Biochemist: How does a small helical binder engage a surface where leucines, a phenylalanine and bare glycines lie beside a cluster of arginines and lysines? That is the problem posed by this site on a DUF697 domain-containing protein from Sphingomonas.

The target sequence is: MHIKDQQQLARVRAECRRLVTKRSLFSAATGALPGGIAGAASDIVNLRSLLPAVNKKFGLDPTQVDELDEQMKEQVAVTVARIGSGFIGKLITEGMIATVLKQVGVRLATKTAASYVPVIGSGVAAGLSFGMMKLIGNKHVEDCYDVVGEMLAAQASPTAPSGAA

The starting minibinder, 68 residues long, is: SEDEEDEEEDKILNRLAVPFIKFEFIGYKIIYGPEGPSEEELFERFVDFLREFADDDEVELFIEEHNQ

Here is the predicted structure of the unmutated complex.
């Protein structure tokens, strides 16, 4: 496990959230471009780079998880199942990204909202692209943070876990 | 130092992010406004949504600018 304590974990979280913001600004800037490439295609490209990079920084890509001892693997599996994360410890495919973007896009009405008013249309599209990337990216960062935080807590606890008699 | 560089970068990123959050709120109002909530209710709901994923400094700056 590369992250050894809560202080290092907080630093990694801050680094990853900063990376998400940078990529969200990039998606917003390309979301204003005419011609459709700025929409879902740009967001897919950005997330395909971002989500695996976040996994790796937390020590949670598929290889890193596979290299954990069995106790830590089980802890990760339990926490991931409880959180409901779709990305931790997995090879991240365009299909997985497209599915999440569609779900988030339905909630935010990203491309249909851009047609409401011509004067503000590209500004709204850029804002919706920014929000979509922050939502997906930061949620994933927080999921990773929670998983590693529980791994650290399990290592630091000399007494029985909560709920033991 | 790394902490000073990070703080300066965060300040810049916060300033760059808030206009896009404002445009996100405009889109939110377009989608949900016709359902009947007042603008105050829409703002409160949007801020609750925003707190789930945006950085705290981004949320606070957005609220501050909205309340002007």
């Amino acid at each position: 496990m590369h992250i050894k304590d809560q202080q290092q974990l907080a630093r990694v979280r801050a680094e990853c959230r900063r990376l998400v913001t940078k990529r969200s600004l990039f998606s917003a800037a390309t979301g204003a471009l005419p011609g459709g490439i700025a929409g879902a295609a740009s967001d897919i490209v950005n997330l395909r780079s971002l989500l695996p990079a976040v996994n790796k920084k937390f020590g949670l890509d598929p290889t890193q998880v596979d290299e954990l001892d069995e106790q830590m693997k089980e802890q990760v599996a339990v926490t991931v199942a409880r959180i409901g994360s779709g990305f931790i410890g997995k090879l991240i495919t365009e299909g997985m990204i497209a599915t999440v973007l569609k779900q988030v896009g339905v909630r935010l009405a990203t491309k249909t909202a851009a047609s409401y008013v011509p004067v503000i249309g590209s500004g709204v599209a850029a804002g919706l692209s920014f929000g979509m990337m922050k939502l997906i990216g930061n949620k994933h960062v927080e999921d990773c943070y929670d998983v590693v935080g529980e791994m650290l807590a399990a290592q630091a606890s000399p007494t029985a876990p909560s709920g033991a008699a | 130092s790394e902490d000073e560089e990070d703080e300066e970068e965060d300040k810049i990123l916060n300033r760059l992010a808030v206009p896009f959050i404002k445009f996100e709120f405009i889109g939110y109002k377009i989608i949900y406004g016709p359902e009947g909530p007042s603008e105050e209710e829409l703002f409160e709901r949007f801020v609750d949504f925003l707190r789930e994923f945006a950085d705290d400094d981004e949320v606070e700056l957005f609220i501050e600018e909205h309340n002007q």

Structural biologist: All the structures here are computer models, and the effects on binding are predicted from them rather than measured. Each round makes one replacement in the parent sequence, meaning the best design up to that point, and is judged against it.

Biochemist: What comes of F to Y at position 20, in the binder's first helix?

Structural biologist: It is predicted to be strongly deleterious. The binder's F20 lies against a nonpolar patch formed by the target's L25, A28, A126 and F130, whereas the tyrosine variant cannot be placed reliably on the target. The added hydroxyl probably crowds the patch, or would have to shed water without finding a hydrogen-bond partner. F20 stays.

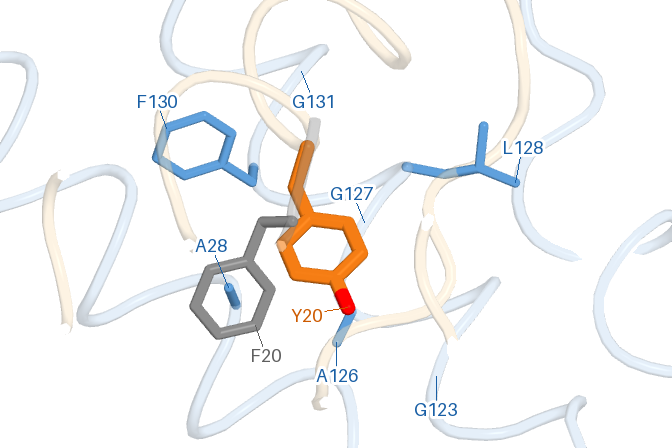
F to Y at position 20, overlaid on the parent's pose, with the old side chain gray, the new one orange, and target residues including A28, A126 and F130 blue. These views use one predicted model apiece and draw its polar contacts as dashes; a bond that most other predictions lack is treated as absent in the text.

Biochemist: And L to M at position 13, earlier in that helix?

Structural biologist: That replacement is predicted to be deleterious, so leucine is retained. L13 rests against the target's R18, T21 and K22, which all offer hydrocarbon surface despite their polar groups. Methionine keeps those neighbours and also reaches the target's L25, but the binder's E9 stops packing against R18. The extra reach may not repay the cost of ordering a more flexible side chain.

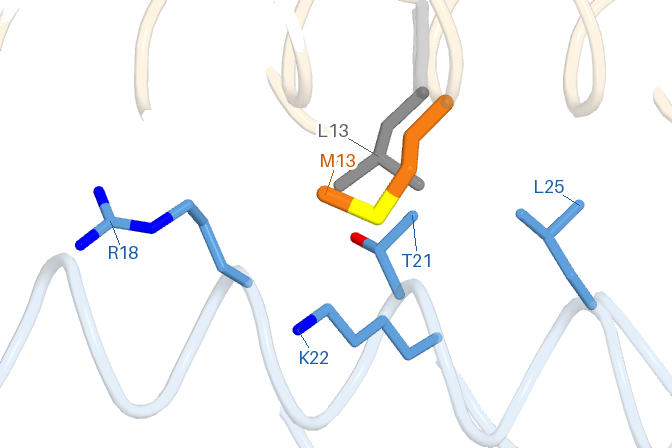
L to M at position 13, with the target's R18, T21, K22 and L25.

Biochemist: How about F to L at position 23, also in the first helix?

Structural biologist: The prediction is neutral, and the parent sequence stands. Both side chains lie over the target's G123. Glycine leaves the helix backbone exposed, and an aliphatic group seems to cover it about as well as a ring does.

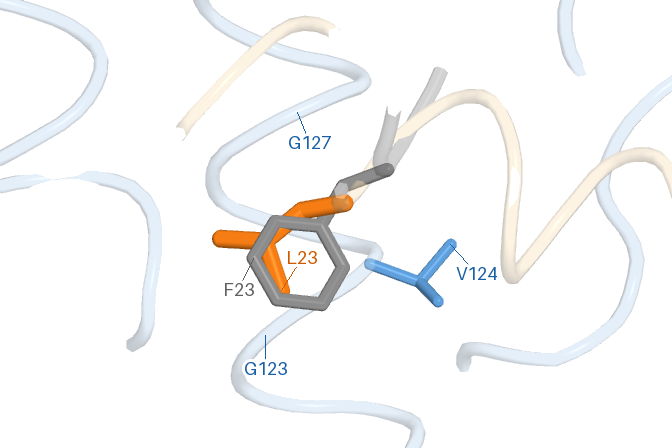
F to L at position 23, near the target's G123, V124 and G127.

Biochemist: What does E to D at position 9 do?

Structural biologist: It is predicted to be severely deleterious. From the first helix, E9 leans on the target's R18 and forms a salt bridge with its K22. With aspartate, no dependable binding arrangement emerges. The charge is the same, so I infer that reach matters: a side chain one methylene shorter may be unable to serve both partners. Glutamate is kept.

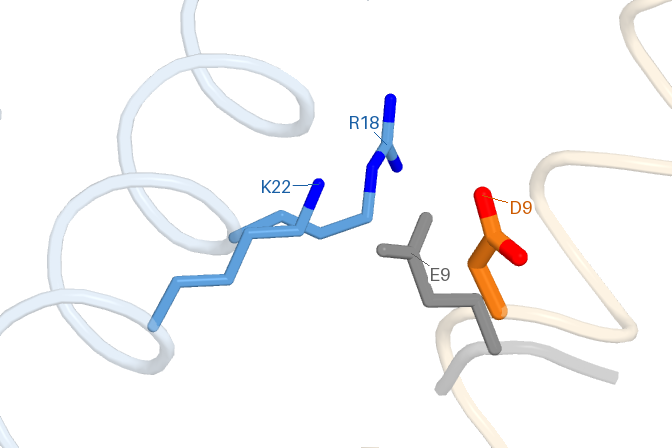
E to D at position 9, with the target's R18 and K22.

Biochemist: Moving to the second helix, what about F to E at position 49?

Structural biologist: A strongly deleterious effect is predicted, and the replacement is dropped. F49 touches the target's L108 in the parent sequence, while the variant's position on the target is uncertain. A carboxylate would be a poor neighbour for leucine, though losing the ring could also disturb the binder's own packing.

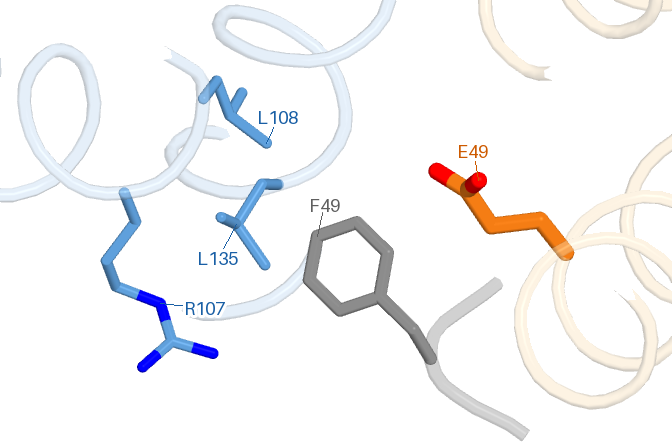
F to E at position 49, overlaid on the parent's pose, with the target's R107, L108 and L135.

Biochemist: And A to D at position 54, in the loop after that helix?

Structural biologist: This one is predicted to be beneficial, and it enters the parent sequence. Alanine only grazes the target's R17 and K134; aspartate grazes those and N138. Elsewhere, the binder's I26 gains contact with the target's V124, while F49 leaves L108. A negative charge near arginine and lysine is plausibly helpful, but such light contacts do not establish the cause.

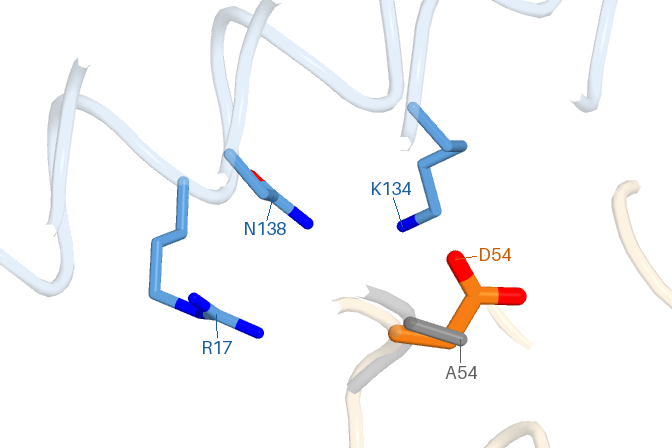
A to D at position 54, with the target's R17, K134 and N138.

Biochemist: With D54 in place, how does F to Y at position 20 fare?

Structural biologist: Again it is predicted to be strongly deleterious. Phenylalanine still occupies the patch of target residues L25, A28, A126 and F130, and tyrosine again yields no trustworthy model of the complex. The loop replacement apparently does nothing to accommodate the hydroxyl, so F20 remains.

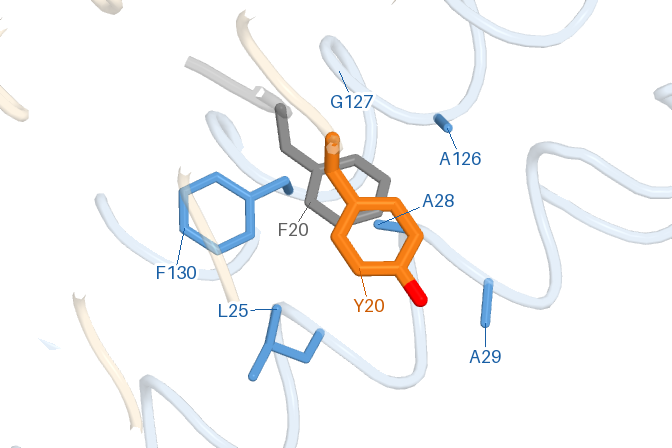
F to Y at position 20, among target residues including L25, A28, A126 and F130.

Biochemist: What about the same replacement, F to Y, at position 23?

Structural biologist: There it is predicted to be neutral. Either ring covers the target's G123 and V124, perhaps leaving the hydroxyl free to meet water. The binder's I31 gains contact with the target's A109, and F49 returns to L108, but without a net advantage. The parent sequence keeps F23.

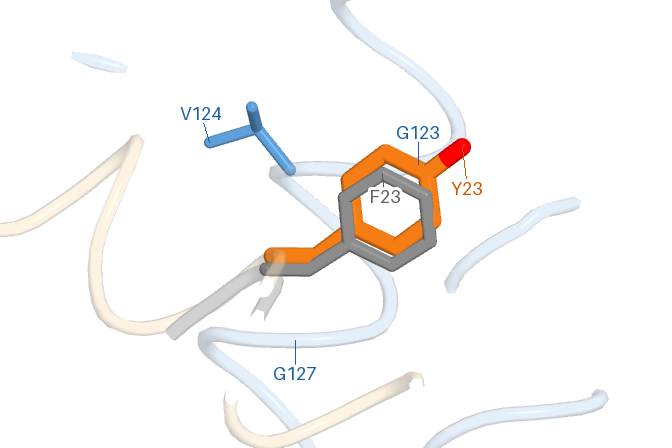
F to Y at position 23, with the target's G123, V124 and G127.

Biochemist: In the third helix, what follows from E to Q at position 58?

Structural biologist: The replacement is predicted to be beneficial and is carried forward. E58 forms a salt bridge with the target's K134, whereas Q58 hydrogen-bonds to both K134 and T21. An amide can donate as well as accept hydrogen bonds, which may suit this spot between a hydroxyl and an amine. The model also gains packing of the binder's L13 against T21, and loses a salt bridge between the binder's D3 and the target's R11.

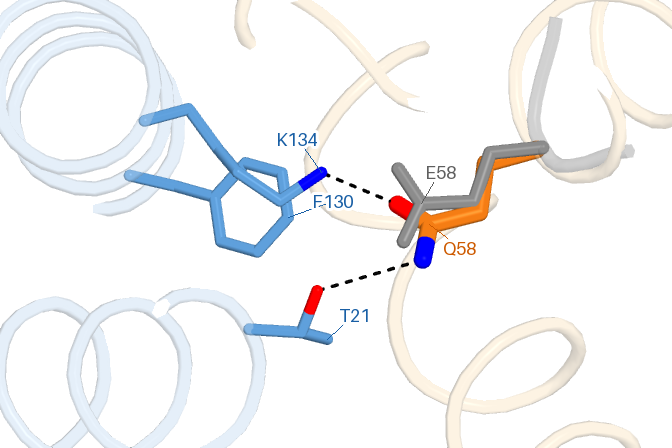
E to Q at position 58, with the target's T21, F130 and K134.

Biochemist: Back in the first helix, how does I to W at position 21 turn out?

Structural biologist: Tryptophan is predicted to be highly deleterious, so isoleucine stays. I21 sits against the target's F130, and the variant has no reliable docked arrangement. The likeliest reading is that the indole is too bulky for the space beside that ring.

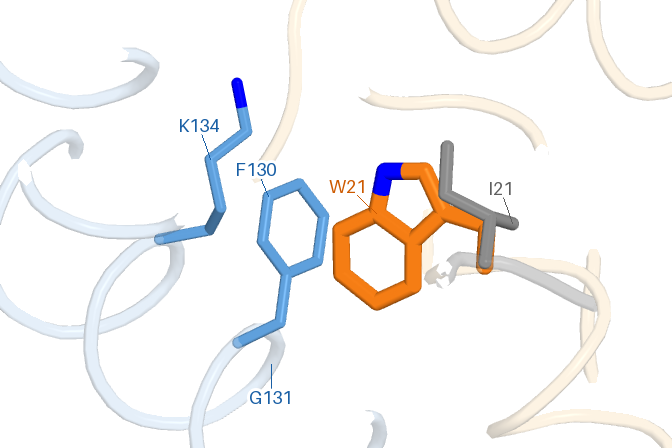
I to W at position 21, with the target's F130, G131 and K134.

Biochemist: And D to L at position 6, near the start of that helix?

Structural biologist: This round is predicted to be neutral, leaving the parent sequence unchanged. D6 both packs against the target's R18 and pairs with its charge. Leucine preserves only the packing, and a hydrogen bond from the binder's Y32 to the backbone of the target's R107 also disappears. This particular salt bridge seems dispensable, possibly because the binder's D10 also pairs with R18.

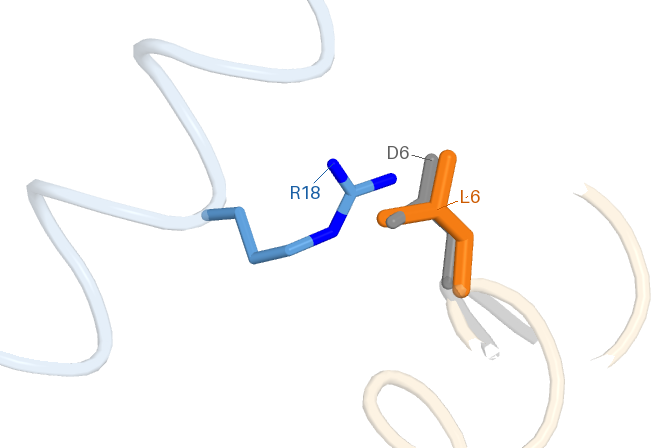
D to L at position 6, beside the target's R18.

Biochemist: Returning to the loop, what about D to W at position 54?

Structural biologist: It is predicted to be strongly deleterious. In the current parent sequence, D54 makes a salt bridge with the target's K134 and a backbone hydrogen bond with its R17. Tryptophan trades these for packing against target residues F130, G131 and K134. Meanwhile the binder's I21, F23 and I31 lose touch with the target's F130, V124 and L108, respectively. The large ring appears to displace existing packing as well as removing a useful charge. D54 is retained.

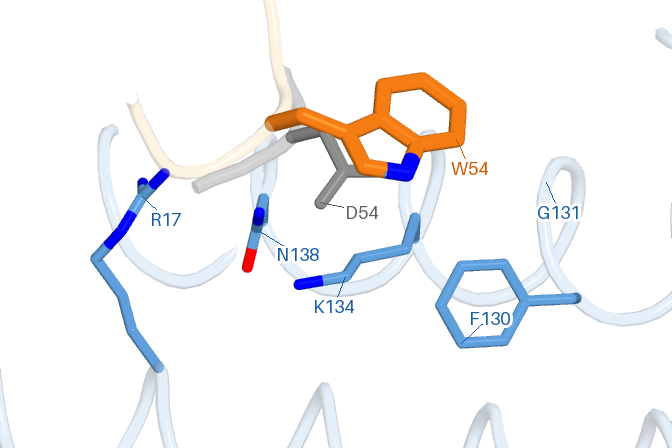
D to W at position 54, with the target's R17, F130, G131, K134 and N138.

Biochemist: What happens with I to L at position 26, in the first helix?

Structural biologist: The predicted effect is severely deleterious, and I26 stays. Isoleucine meets the target's V124, but the leucine variant finds no convincing placement. Since the two are isomers, the position of the branch may matter, although that contact alone does not explain so large an effect.

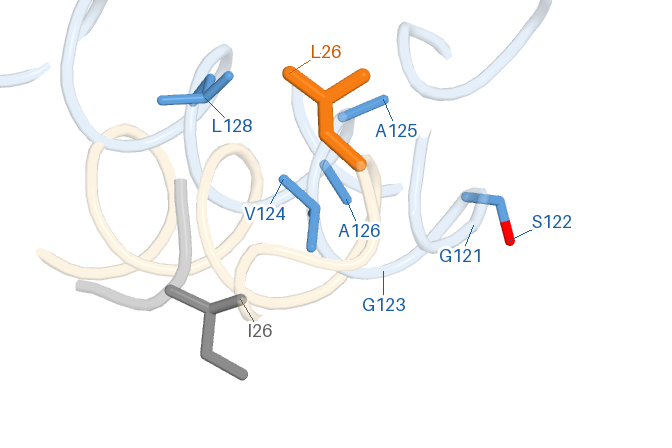
I to L at position 26, overlaid on the parent's pose, with target residues including G123, V124 and L128.

Biochemist: And Q to D at position 58?

Structural biologist: Aspartate there is predicted to be strongly deleterious. It makes a salt bridge with the target's K134 but gives up glutamine's hydrogen bond to T21. Glutamate also pairs with K134 and also trails glutamine, which suggests that linking the two target residues is worth more here than a charge pair. Aspartate's shorter reach may add to the penalty. Q58 is kept.

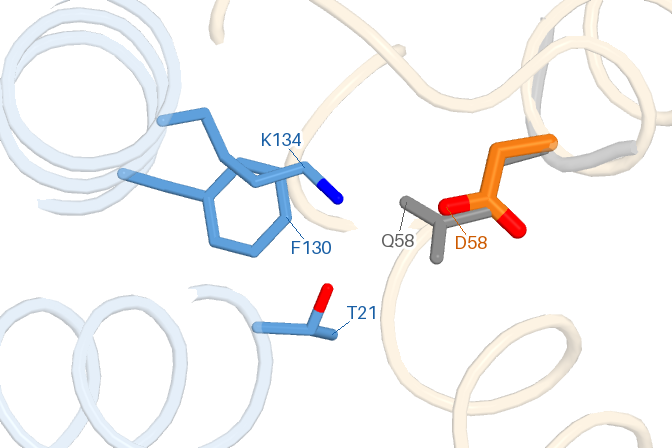
Q to D at position 58, with the target's T21, F130 and K134.

Biochemist: How does E to L at position 24, in the first helix, compare?

Structural biologist: It is predicted to be neutral and is not adopted. E24 lies across the target's G127 and G131, while leucine covers G127 and L128. The binder's F53 shifts its packing from the target's K139 to K134, its F23 leaves V124, and its Y32 loses the bond to the R107 backbone. The new nonpolar contact may simply offset those losses.

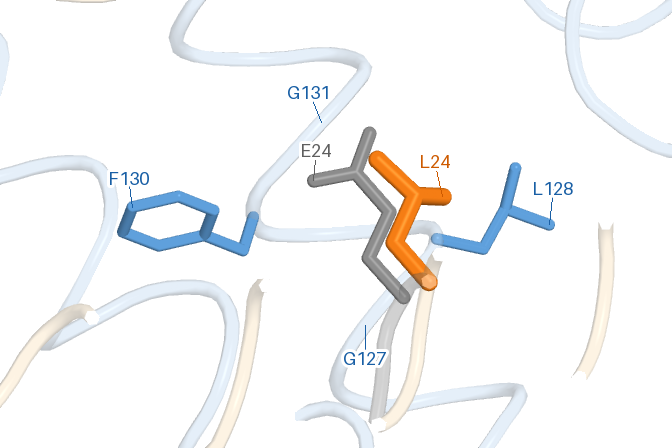
E to L at position 24, with the target's G127, L128, F130 and G131.

Biochemist: What about D to S at position 10, in the same helix?

Structural biologist: The prediction is strongly deleterious, so aspartate remains. D10 forms a salt bridge with the target's R18, which serine scarcely reaches. The binder's F23 also loses the target's V124, and its D55 loses a hydrogen bond to T21. Given the neutral result at position 6, acids sharing an arginine can apparently differ greatly in importance.

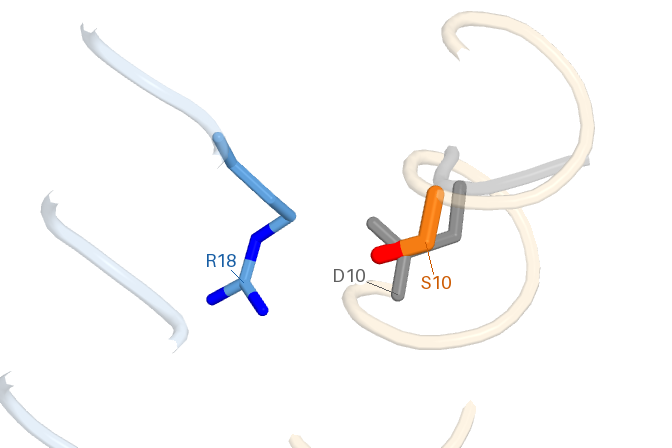
D to S at position 10, beside the target's R18.

Biochemist: Which design comes out best overall?

Structural biologist: The one carrying A to D at position 54 and E to Q at position 58. Together they are predicted to be strongly beneficial relative to the start, and the interface is modelled with confidence.

Its sequence is: SEDEEDEEEDKILNRLAVPFIKFEFIGYKIIYGPEGPSEEELFERFVDFLREFDDDDQVELFIEEHNQ

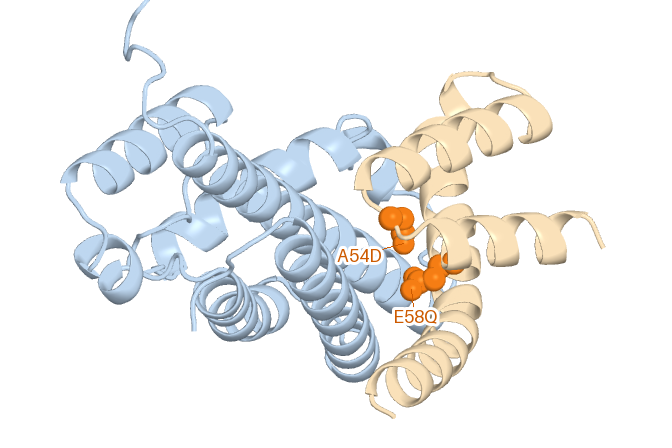
The whole final complex, with the target pale blue, the binder pale orange, and the binder's D54 and Q58 side chains as orange spheres.

Biochemist: So what does this target want from a binder?

Structural biologist: The predictions favor closely fitted nonpolar side chains along the binder's first helix: F20 on the target's L25, A28, A126 and F130, I21 against F130, I26 against V124, and L13 along R18, T21 and K22. For the target's basic residues, they favor well-placed acids, with the binder's E9 reaching K22, D10 pairing with R18, and D54 beside R17 and K134. At binder position 58 they prefer an amide that links the target's T21 and K134. The binder's F53 and D55 also contact this region, though neither is varied, while positions 6, 23 and 24 tolerate the replacements tried.

The changes to avoid in the binder, on these predictions, are a ring hydroxyl at 20, tryptophan at 21 or 54, methionine at 13, leucine at 26, a shorter acid at 9, serine in place of the acid at 10, and a carboxylate at 49 or 58.